The target is a halobacterial output domain-containing protein from Halobaculum, possibly a single domain of it.

Target sequence: MPPEIVHEIVTTIADRNGVQPDQLEPPLAAVVDPDALTTVLRDTSGYVTFEYNGYIVTVGDDGTVTVE

Starting nanobody, numbered sequentially along the chain: EVQLVESGGGLVQPGGSLRLSCAASGFTFSDSNAAWFRQAPGKEREGVSGIILSSGIMYYADSVKGRFTISSDNAKNTVYLQMNSLRPEDTAVYYCARSVSLMIRFFDPSEYEYWGKGTLVTVSS

The predicted pose of the binder on its target:
Amino acid sequence: MPPEIVHEIVTTIADRNGVQPDQLEPPLAAVVDPDALTTVLRDTSGYVTFEYNGYIVTVGDDGTVTVE
Amino acid sequence: EVQLVESGGGLVQPGGSLRLSCAASGFTFSDSNAAWFRQAPGKEREGVSGIILSSGIMYYADSVKGRFTISSDNAKNTVYLQMNSLRPEDTAVYYCARSVSLMIRFFDPSEYEYWGKGTLVTVSS
């Protein structure tokens, strides 16, 4: 998973939860398989969606991150 | 024996909806990956959507963004594809596929060990 996408997911959710990024549990890597995301972002026009810390996260093949 | 049986295909007008089902028998893998592929005449089989059953992570091709939703009922060993706002270019034979590996390239058909026989979806006026 590209570092800027990980950073955006973690900082956005940490900010919404009122914590620092290293205080989010579980770690993002424990929830989402980085190889799965790499495949979508590299090989096809597609997107991935998953739940993290009660939010719905969507990551597009252009690197766009949406947190709902 | 491992079997995947698709159902729910048919003829539908543009803008219509269909719900495809893929019932699996002969294995009980809660940690498998499930996917839908489709193949239109004269084209290569392409990935549509998939789900990692153990984590609930879902993936979609951009061509179906906002129109198709994958889901599963693990108690019934069944995976679904809700297809809304159907277009003529969605016309294809739809195949469900399962892999017992958790680390796969989601839209690469060679990564999937088990396949259904397909169900035809025709979107036409």

Every structure here is computed, and every effect on binding is judged from those models rather than measured.

## Design 1: L102I

Introduced into the binder's CDR3, L102I gives a predicted affinity that is about the same. The starting nanobody has no reliable pose on the target, and exchanging leucine for its isomer doesn't supply one. There are no contacts to interpret, and the starting sequence remains the working design.

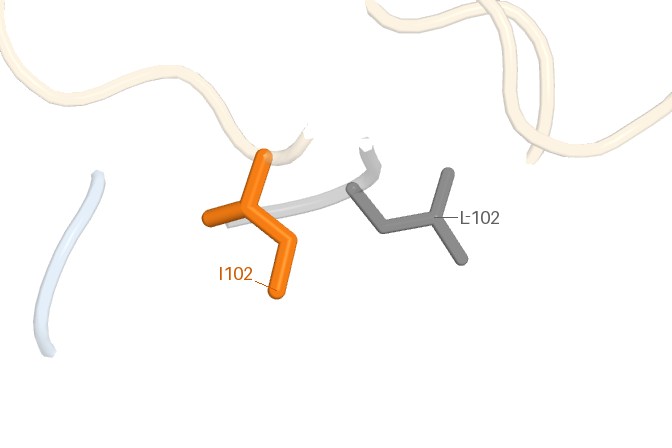
L102I with no target residue near enough to draw; in the close-ups, the old side chain is gray, the new one orange and target residues blue. Here and below, any dashes link polar atoms that lie close in one sampled model; the text follows the consensus of the predictions, so the two can differ.

## Design 2: M103Y

When M103Y, also in CDR3, is modeled, the complex with the target is stabilized. A defined pose emerges, with Y103 resting against the target's loop residue D33 and helical A36. Tyrosine offers a broad, rigid face and a polar tip, which may suit this mixed polar and nonpolar patch better than a flexible methionine. This becomes the working design.

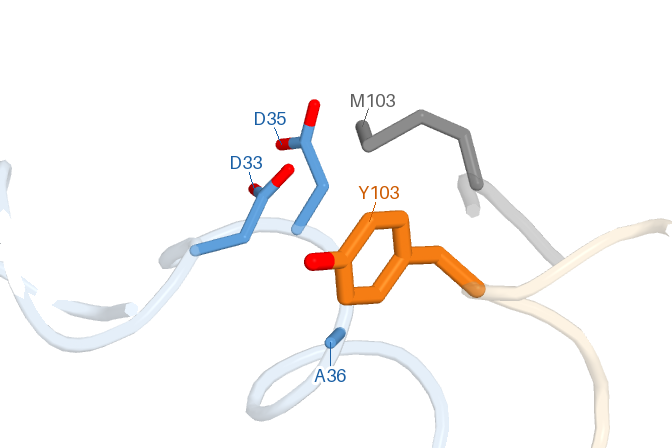
M103Y beside target residues D33, D35 and A36.

## Design 3: Y103K

Binding to the target after Y103K is predicted to fall. The tyrosine's packing on target D33 and A36 goes, and the pose becomes uncertain again. A lysine might have paired with the aspartate, but a positive charge seems to be no substitute for the ring.

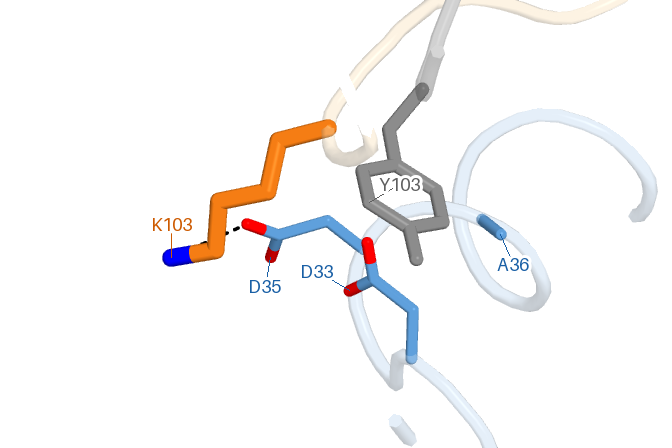
Y103K near target residues D33, D35 and A36.

## Design 4: Y103L and E113D

Carrying Y103L and E113D, the nanobody is predicted to be a weaker binder than the working design. It no longer docks convincingly. Of these CDR3 residues, Y103 lies against target D33 and A36 in the working design, while E113 has no consistent contact. That makes the tyrosine the likelier loss, though this pair cannot separate the two.

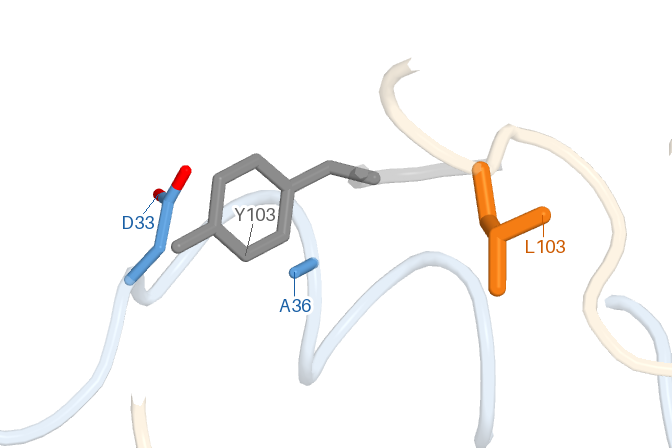
Y103L with target residues D33 and A36.

## Design 5: I57W

Introduced into CDR2, I57W gives a predicted affinity that is compromised. Isoleucine touches target V32, and tryptophan extends that contact to L37, V48 and F50, a hydrophobic cluster between helix and strand. However, the binder's M58 and Y60 both lose their packing on target T49. My reading is that the indole reaches more of the cluster at the price of disturbing the neighboring fit against the strand.

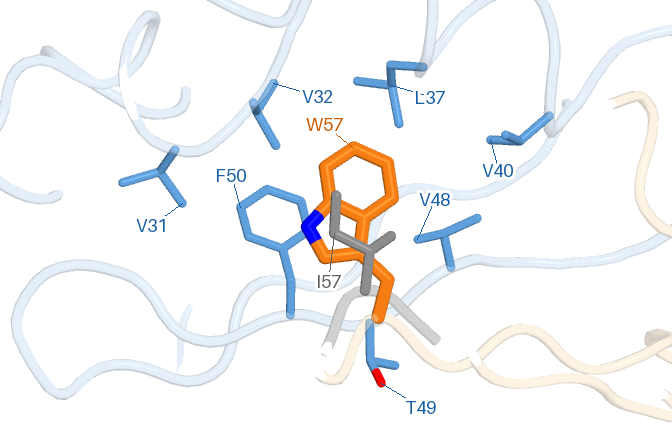
I57W among target residues V32, L37, V48, T49 and F50.

## Design 6: Y103N

When Y103N is modeled, the complex is destabilized. A pose survives, but the asparagine only grazes target T39, giving up the tyrosine's hold on D33 and A36. Elsewhere, binder I57 gains target L37, Y59 gains V40 and F106 gains T39. These apparently cannot make up for trading a large ring for a small amide.

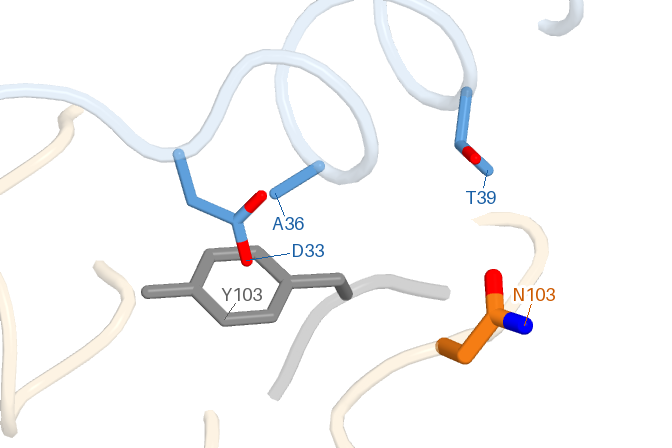
Y103N with target residues D33, A36 and T39.

## Design 7: F106W and F107S

After F106W and F107S in CDR3, predicted binding drops sharply. In the working design, F106 lies on the target's helical V40 and F107 on T44 in the following loop. With one ring enlarged and the other replaced by a small polar group, no dependable pose remains. Crowding at 106, lost packing at 107 or both could be responsible.

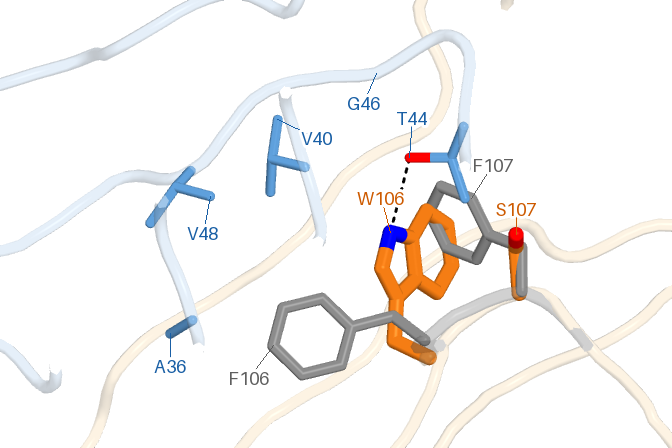
F106W and F107S near target residues A36, V40, T44 and V48.

## Design 8: Y103L

Carrying Y103L alone, the nanobody is predicted to be a weaker binder than the working design. The packing on target D33 and A36 disappears along with any settled pose, so this change is enough to do harm without E113D. Leucine is hydrophobic but lacks tyrosine's reach, flat face and hydroxyl, which suggests the site needs more than a greasy side chain.

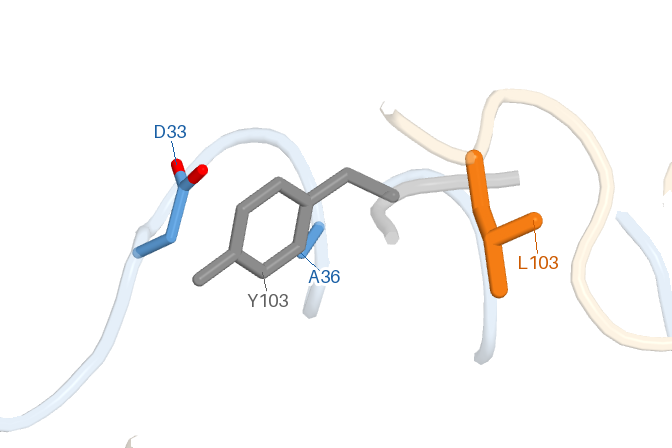
Y103L on its own, beside target residues D33 and A36.

## Design 9: M58D

Introduced into CDR2, M58D gives a predicted affinity that is severely compromised. M58 makes a backbone-to-backbone hydrogen bond with the target's strand residue T49 and also packs against it. With aspartate, the model cannot place the binder with confidence. The backbone groups are still available, so I suspect the side chain: it is short, costly to desolvate and poorly suited to strand geometry.

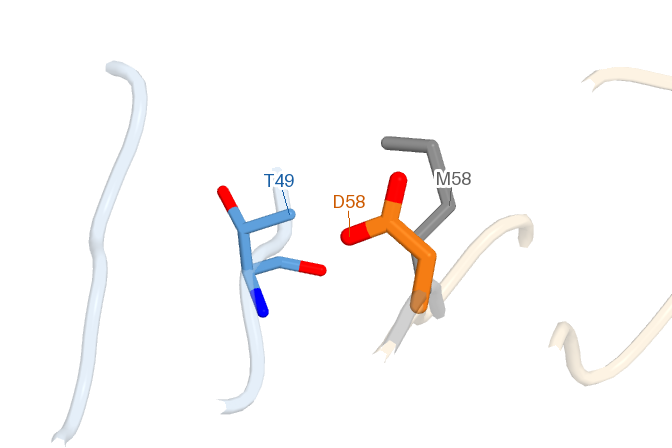
M58D near target T49, with the variant laid onto the earlier design's pose.

## Design 10: Y103V

When Y103V is modeled, the complex is less stable. The contacts with target D33 and A36 are lost and the docking is again unresolved. Valine is short and branches close to the backbone, so it presumably cannot cover the surface that tyrosine does.

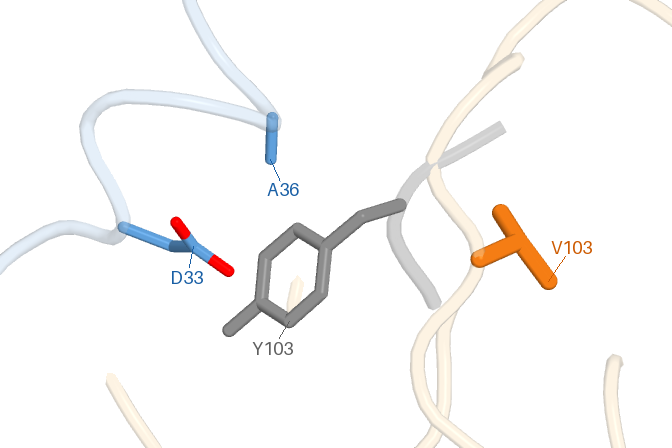
Y103V with target residues D33 and A36.

## Design 11: F106N

Binding after F106N is expected to be much weaker. Phenylalanine gives target V40 a nonpolar partner, whereas asparagine brings an amide that needs water or hydrogen bonds, and no trustworthy pose results. This single change shows that position 106 matters in itself, probably because a polar group sits badly against the valine.

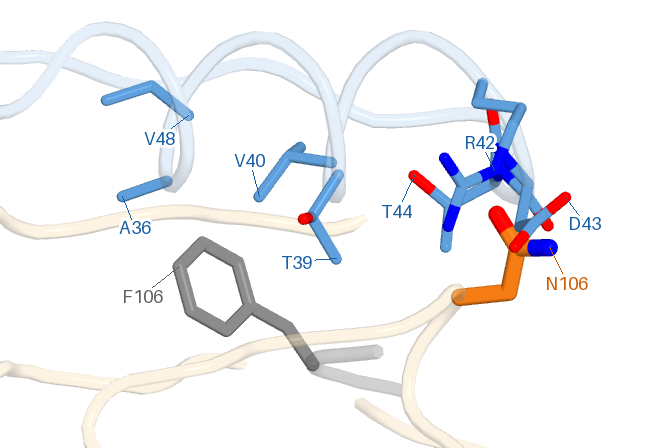
F106N near target residues T39, V40 and T44, with the variant laid onto the earlier design's pose.

## Design 12: G56Q and I57L

Carrying G56Q and I57L in CDR2, the nanobody is predicted to be a stronger binder than the working design. Q56 only brushes target T49, as the glycine does. Position 57 shifts from the target's loop residue V32 onto V48 and F50 in the strand, and binder Y103 picks up target L37. Against that, binder Y60 loses its packing on target T49, and binder D62 on S45.

Leucine branches farther from the backbone than isoleucine and may enter the hydrophobic cluster more easily, without tryptophan's bulk. Neither change is tested alone, so the credit belongs to the pair. Both join Y103 in the working design.

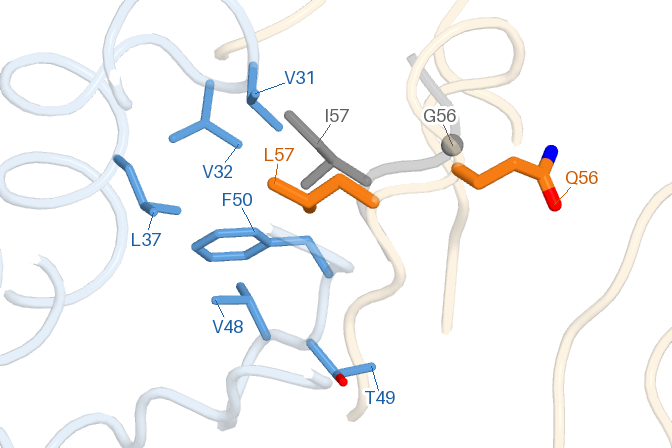
I57L and G56Q with target residues V32, L37, V48, T49 and F50.

## Design 13: Y59R

Introduced into CDR2, Y59R gives a far poorer predicted affinity. Y59 packs on target V48, part of the same nonpolar surface that binder L57 uses. Arginine puts a charge in place of that ring, and the binder loses its defined position. The target has many acidic residues, but this spot appears to need packing more than charge.

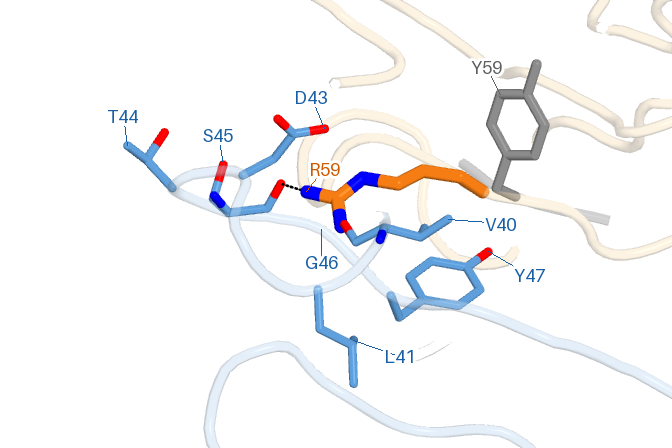
Y59R near target residues V40, L41, G46 and Y47.

## Design 14: S55E

When S55E in CDR2 is modeled, the complex is greatly stabilized. Serine just skims target V31, and glutamate skims V31 and V32, with no salt bridge. The gains lie elsewhere: binder L57 now packs on target L37, and Y103 reaches V40. The whole interface may be seated better, but the glutamate's own contacts don't explain so large an effect. E55 is carried into the working design.

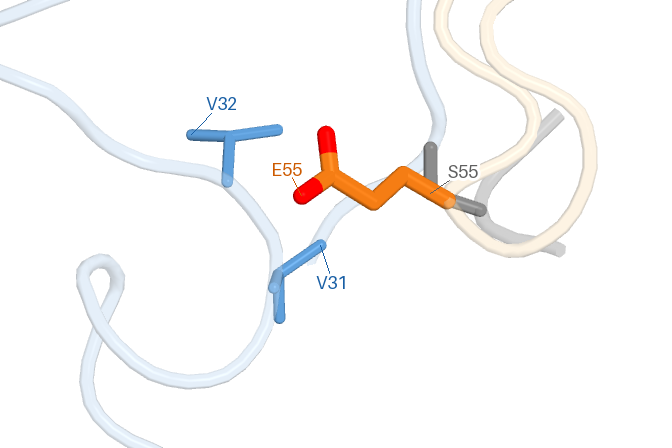
S55E beside target residues V31 and V32.

## Design 15: F106A

After F106A, predicted binding is reduced. Alanine still touches target V40 and even makes a backbone-to-backbone hydrogen bond with it. Binder Y59 also gains V40, while E55 hydrogen-bonds to the backbone of target D33 and binder D62 to target S45.

However, binder Y103 loses its own hydrogen bond to the D33 backbone and its packing on L37, and M58 stops packing on target T49. Removing the ring seems to let the interface resettle, with new bonds that are worth less than the contacts given up.

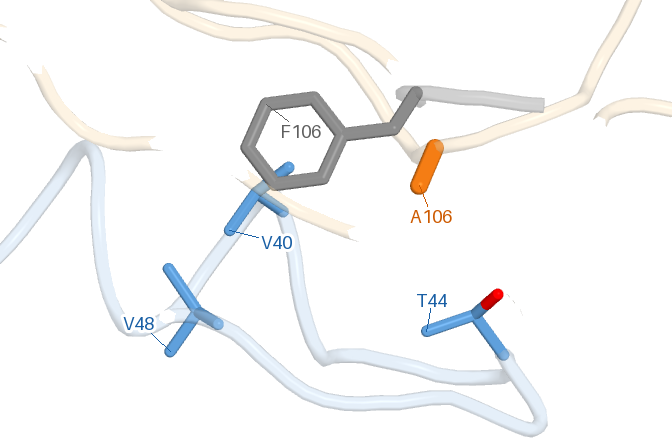
F106A with target residues V40, T44 and V48.

## Design 16: L57F and Y103F

Carrying L57F and Y103F, the nanobody is expected to be a much weaker binder than the working design. F57 touches the same target residues as leucine: V32, L37, V48 and F50. F103 stays on target D33 but loses the hydrogen bond to its backbone, along with the packing on A36, L37 and V40. This points toward the tyrosine hydroxyl as an anchor for the ring, although the larger side chain at 57 could also be shifting the binder.

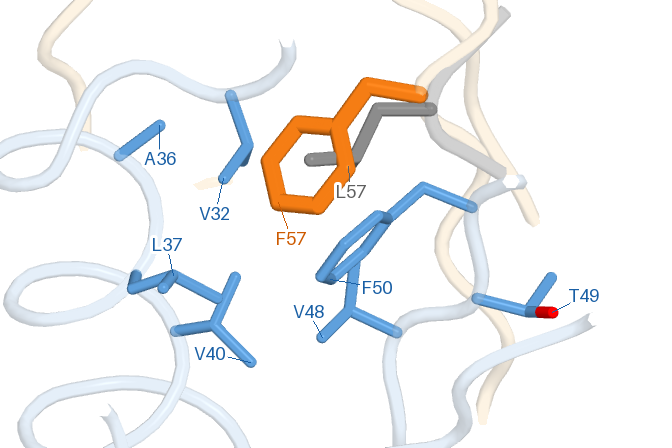
L57F among target residues V32, L37, V48 and F50.

## Design 17: L102K and F107G

Introduced together into CDR3, L102K and F107G lower the predicted affinity. L102 has no lasting target contact, whereas K102 packs on target D33 and forms a salt bridge with it. G107 gives up the phenylalanine's contact with target T44.

Binder Y59 gains target V40 and L41, and E55 bonds to the D33 backbone. Meanwhile, binder Y103 loses that backbone bond and its contact with L37, and M58 loses its packing on T49. An exposed salt bridge is often worth little, and here it doesn't appear to cover the losses.

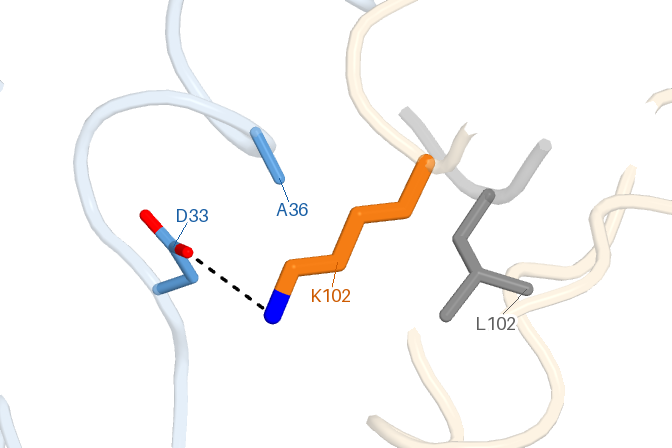
L102K, from the paired change, with target residues D33 and A36.

## Design 18: L102K

When L102K is modeled alone, the complex is strongly destabilized. The lysine now hardly reaches target D33 and forms no salt bridge. Binder E55 bonds to the D33 backbone, but with the two acidic side chains close together, and binder D62 gains a backbone bond with target S45. Binder Y103 again loses its D33 hydrogen bond and L37 contact, and M58 its packing on T49.

Those losses therefore don't require F107G. The glycine actually seems to soften the damage, perhaps by freeing the loop so that the lysine can reach the aspartate.

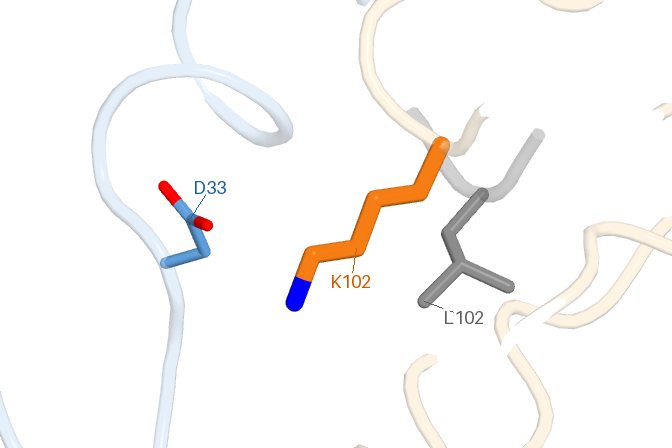
L102K on its own, near target D33.

## Design 19: Y103V and F107I

After Y103V and F107I, binding is predicted to fall steeply. I107 keeps the contact with target T44, but V103 has no steady partner, forfeiting the D33 hydrogen bond and the packing from D33 to V40. Binder L57 also loses target V32, and M58 its packing on T49. New contacts from binder Y59 to target V40 and G46, and a backbone bond from binder D62 to S45, don't compensate. Y103V is unfavorable alone in an earlier background, so it is the main suspect, though F107I may contribute.

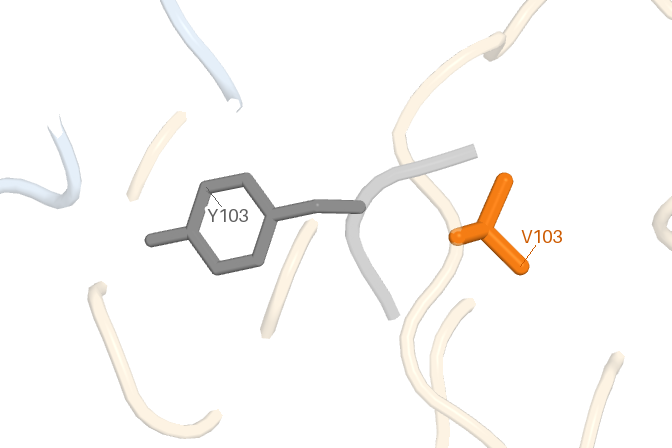
Y103V with the old binder laid onto the new pose, and no target residue near enough to draw.

## What the target asks of a binder

The best design overall is design 14, which carries S55E, G56Q, I57L and M103Y. It has a confidently modeled interface and is predicted to bind far better than the starting nanobody.

Final sequence: EVQLVESGGGLVQPGGSLRLSCAASGFTFSDSNAAWFRQAPGKEREGVSGIILSEQLMYYADSVKGRFTISSDNAKNTVYLQMNSLRPEDTAVYYCARSVSLYIRFFDPSEYEYWGKGTLVTVSS

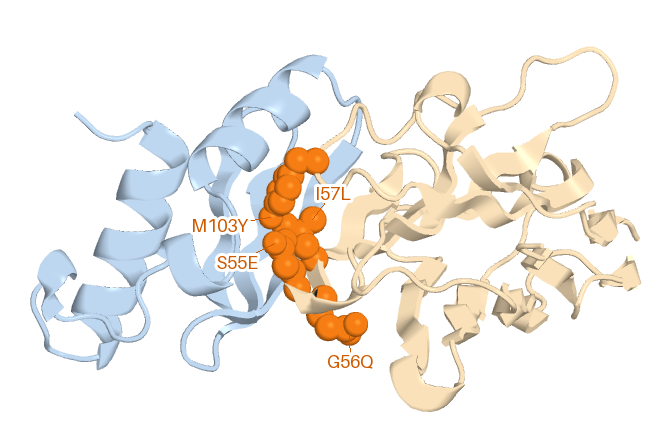
The whole final complex, with the target pale blue, the binder pale orange and the side chains that differ from the start as orange spheres.

The predictions favor a binder that pairs with the target's strand and covers the hydrophobic surface beside it. Binder M58 and Y60 make backbone hydrogen bonds with target T49 and Y47 and pack against that strand, with framework K65 also resting on Y47. Position 57 is best served by a medium aliphatic side chain, with leucine fitting among target V32, L37, V48 and F50, while Y59 lays a ring on V48. Glutamate is favored at 55 for reasons the contacts leave unclear, and Q56 is supported only together with L57.

In CDR3, the models prefer tyrosine at 103 to every alternative tried, probably because it both bonds to the target's D33 backbone and packs along A36, L37 and V40. They also favor phenylalanine at 106 against V40. F107 covers target T44, though its importance is never tested alone.

The predictions argue against tryptophan at 57, aspartate at 58, arginine at 59, lysine at 102 or 103, and small or polar replacements for the rings at 103 and 106. Binder D62 remains near target D61, a possible repulsion that no change addresses. Above all, the models discourage gaining a new contact at the expense of Y103's hold on the helix and the loop before it.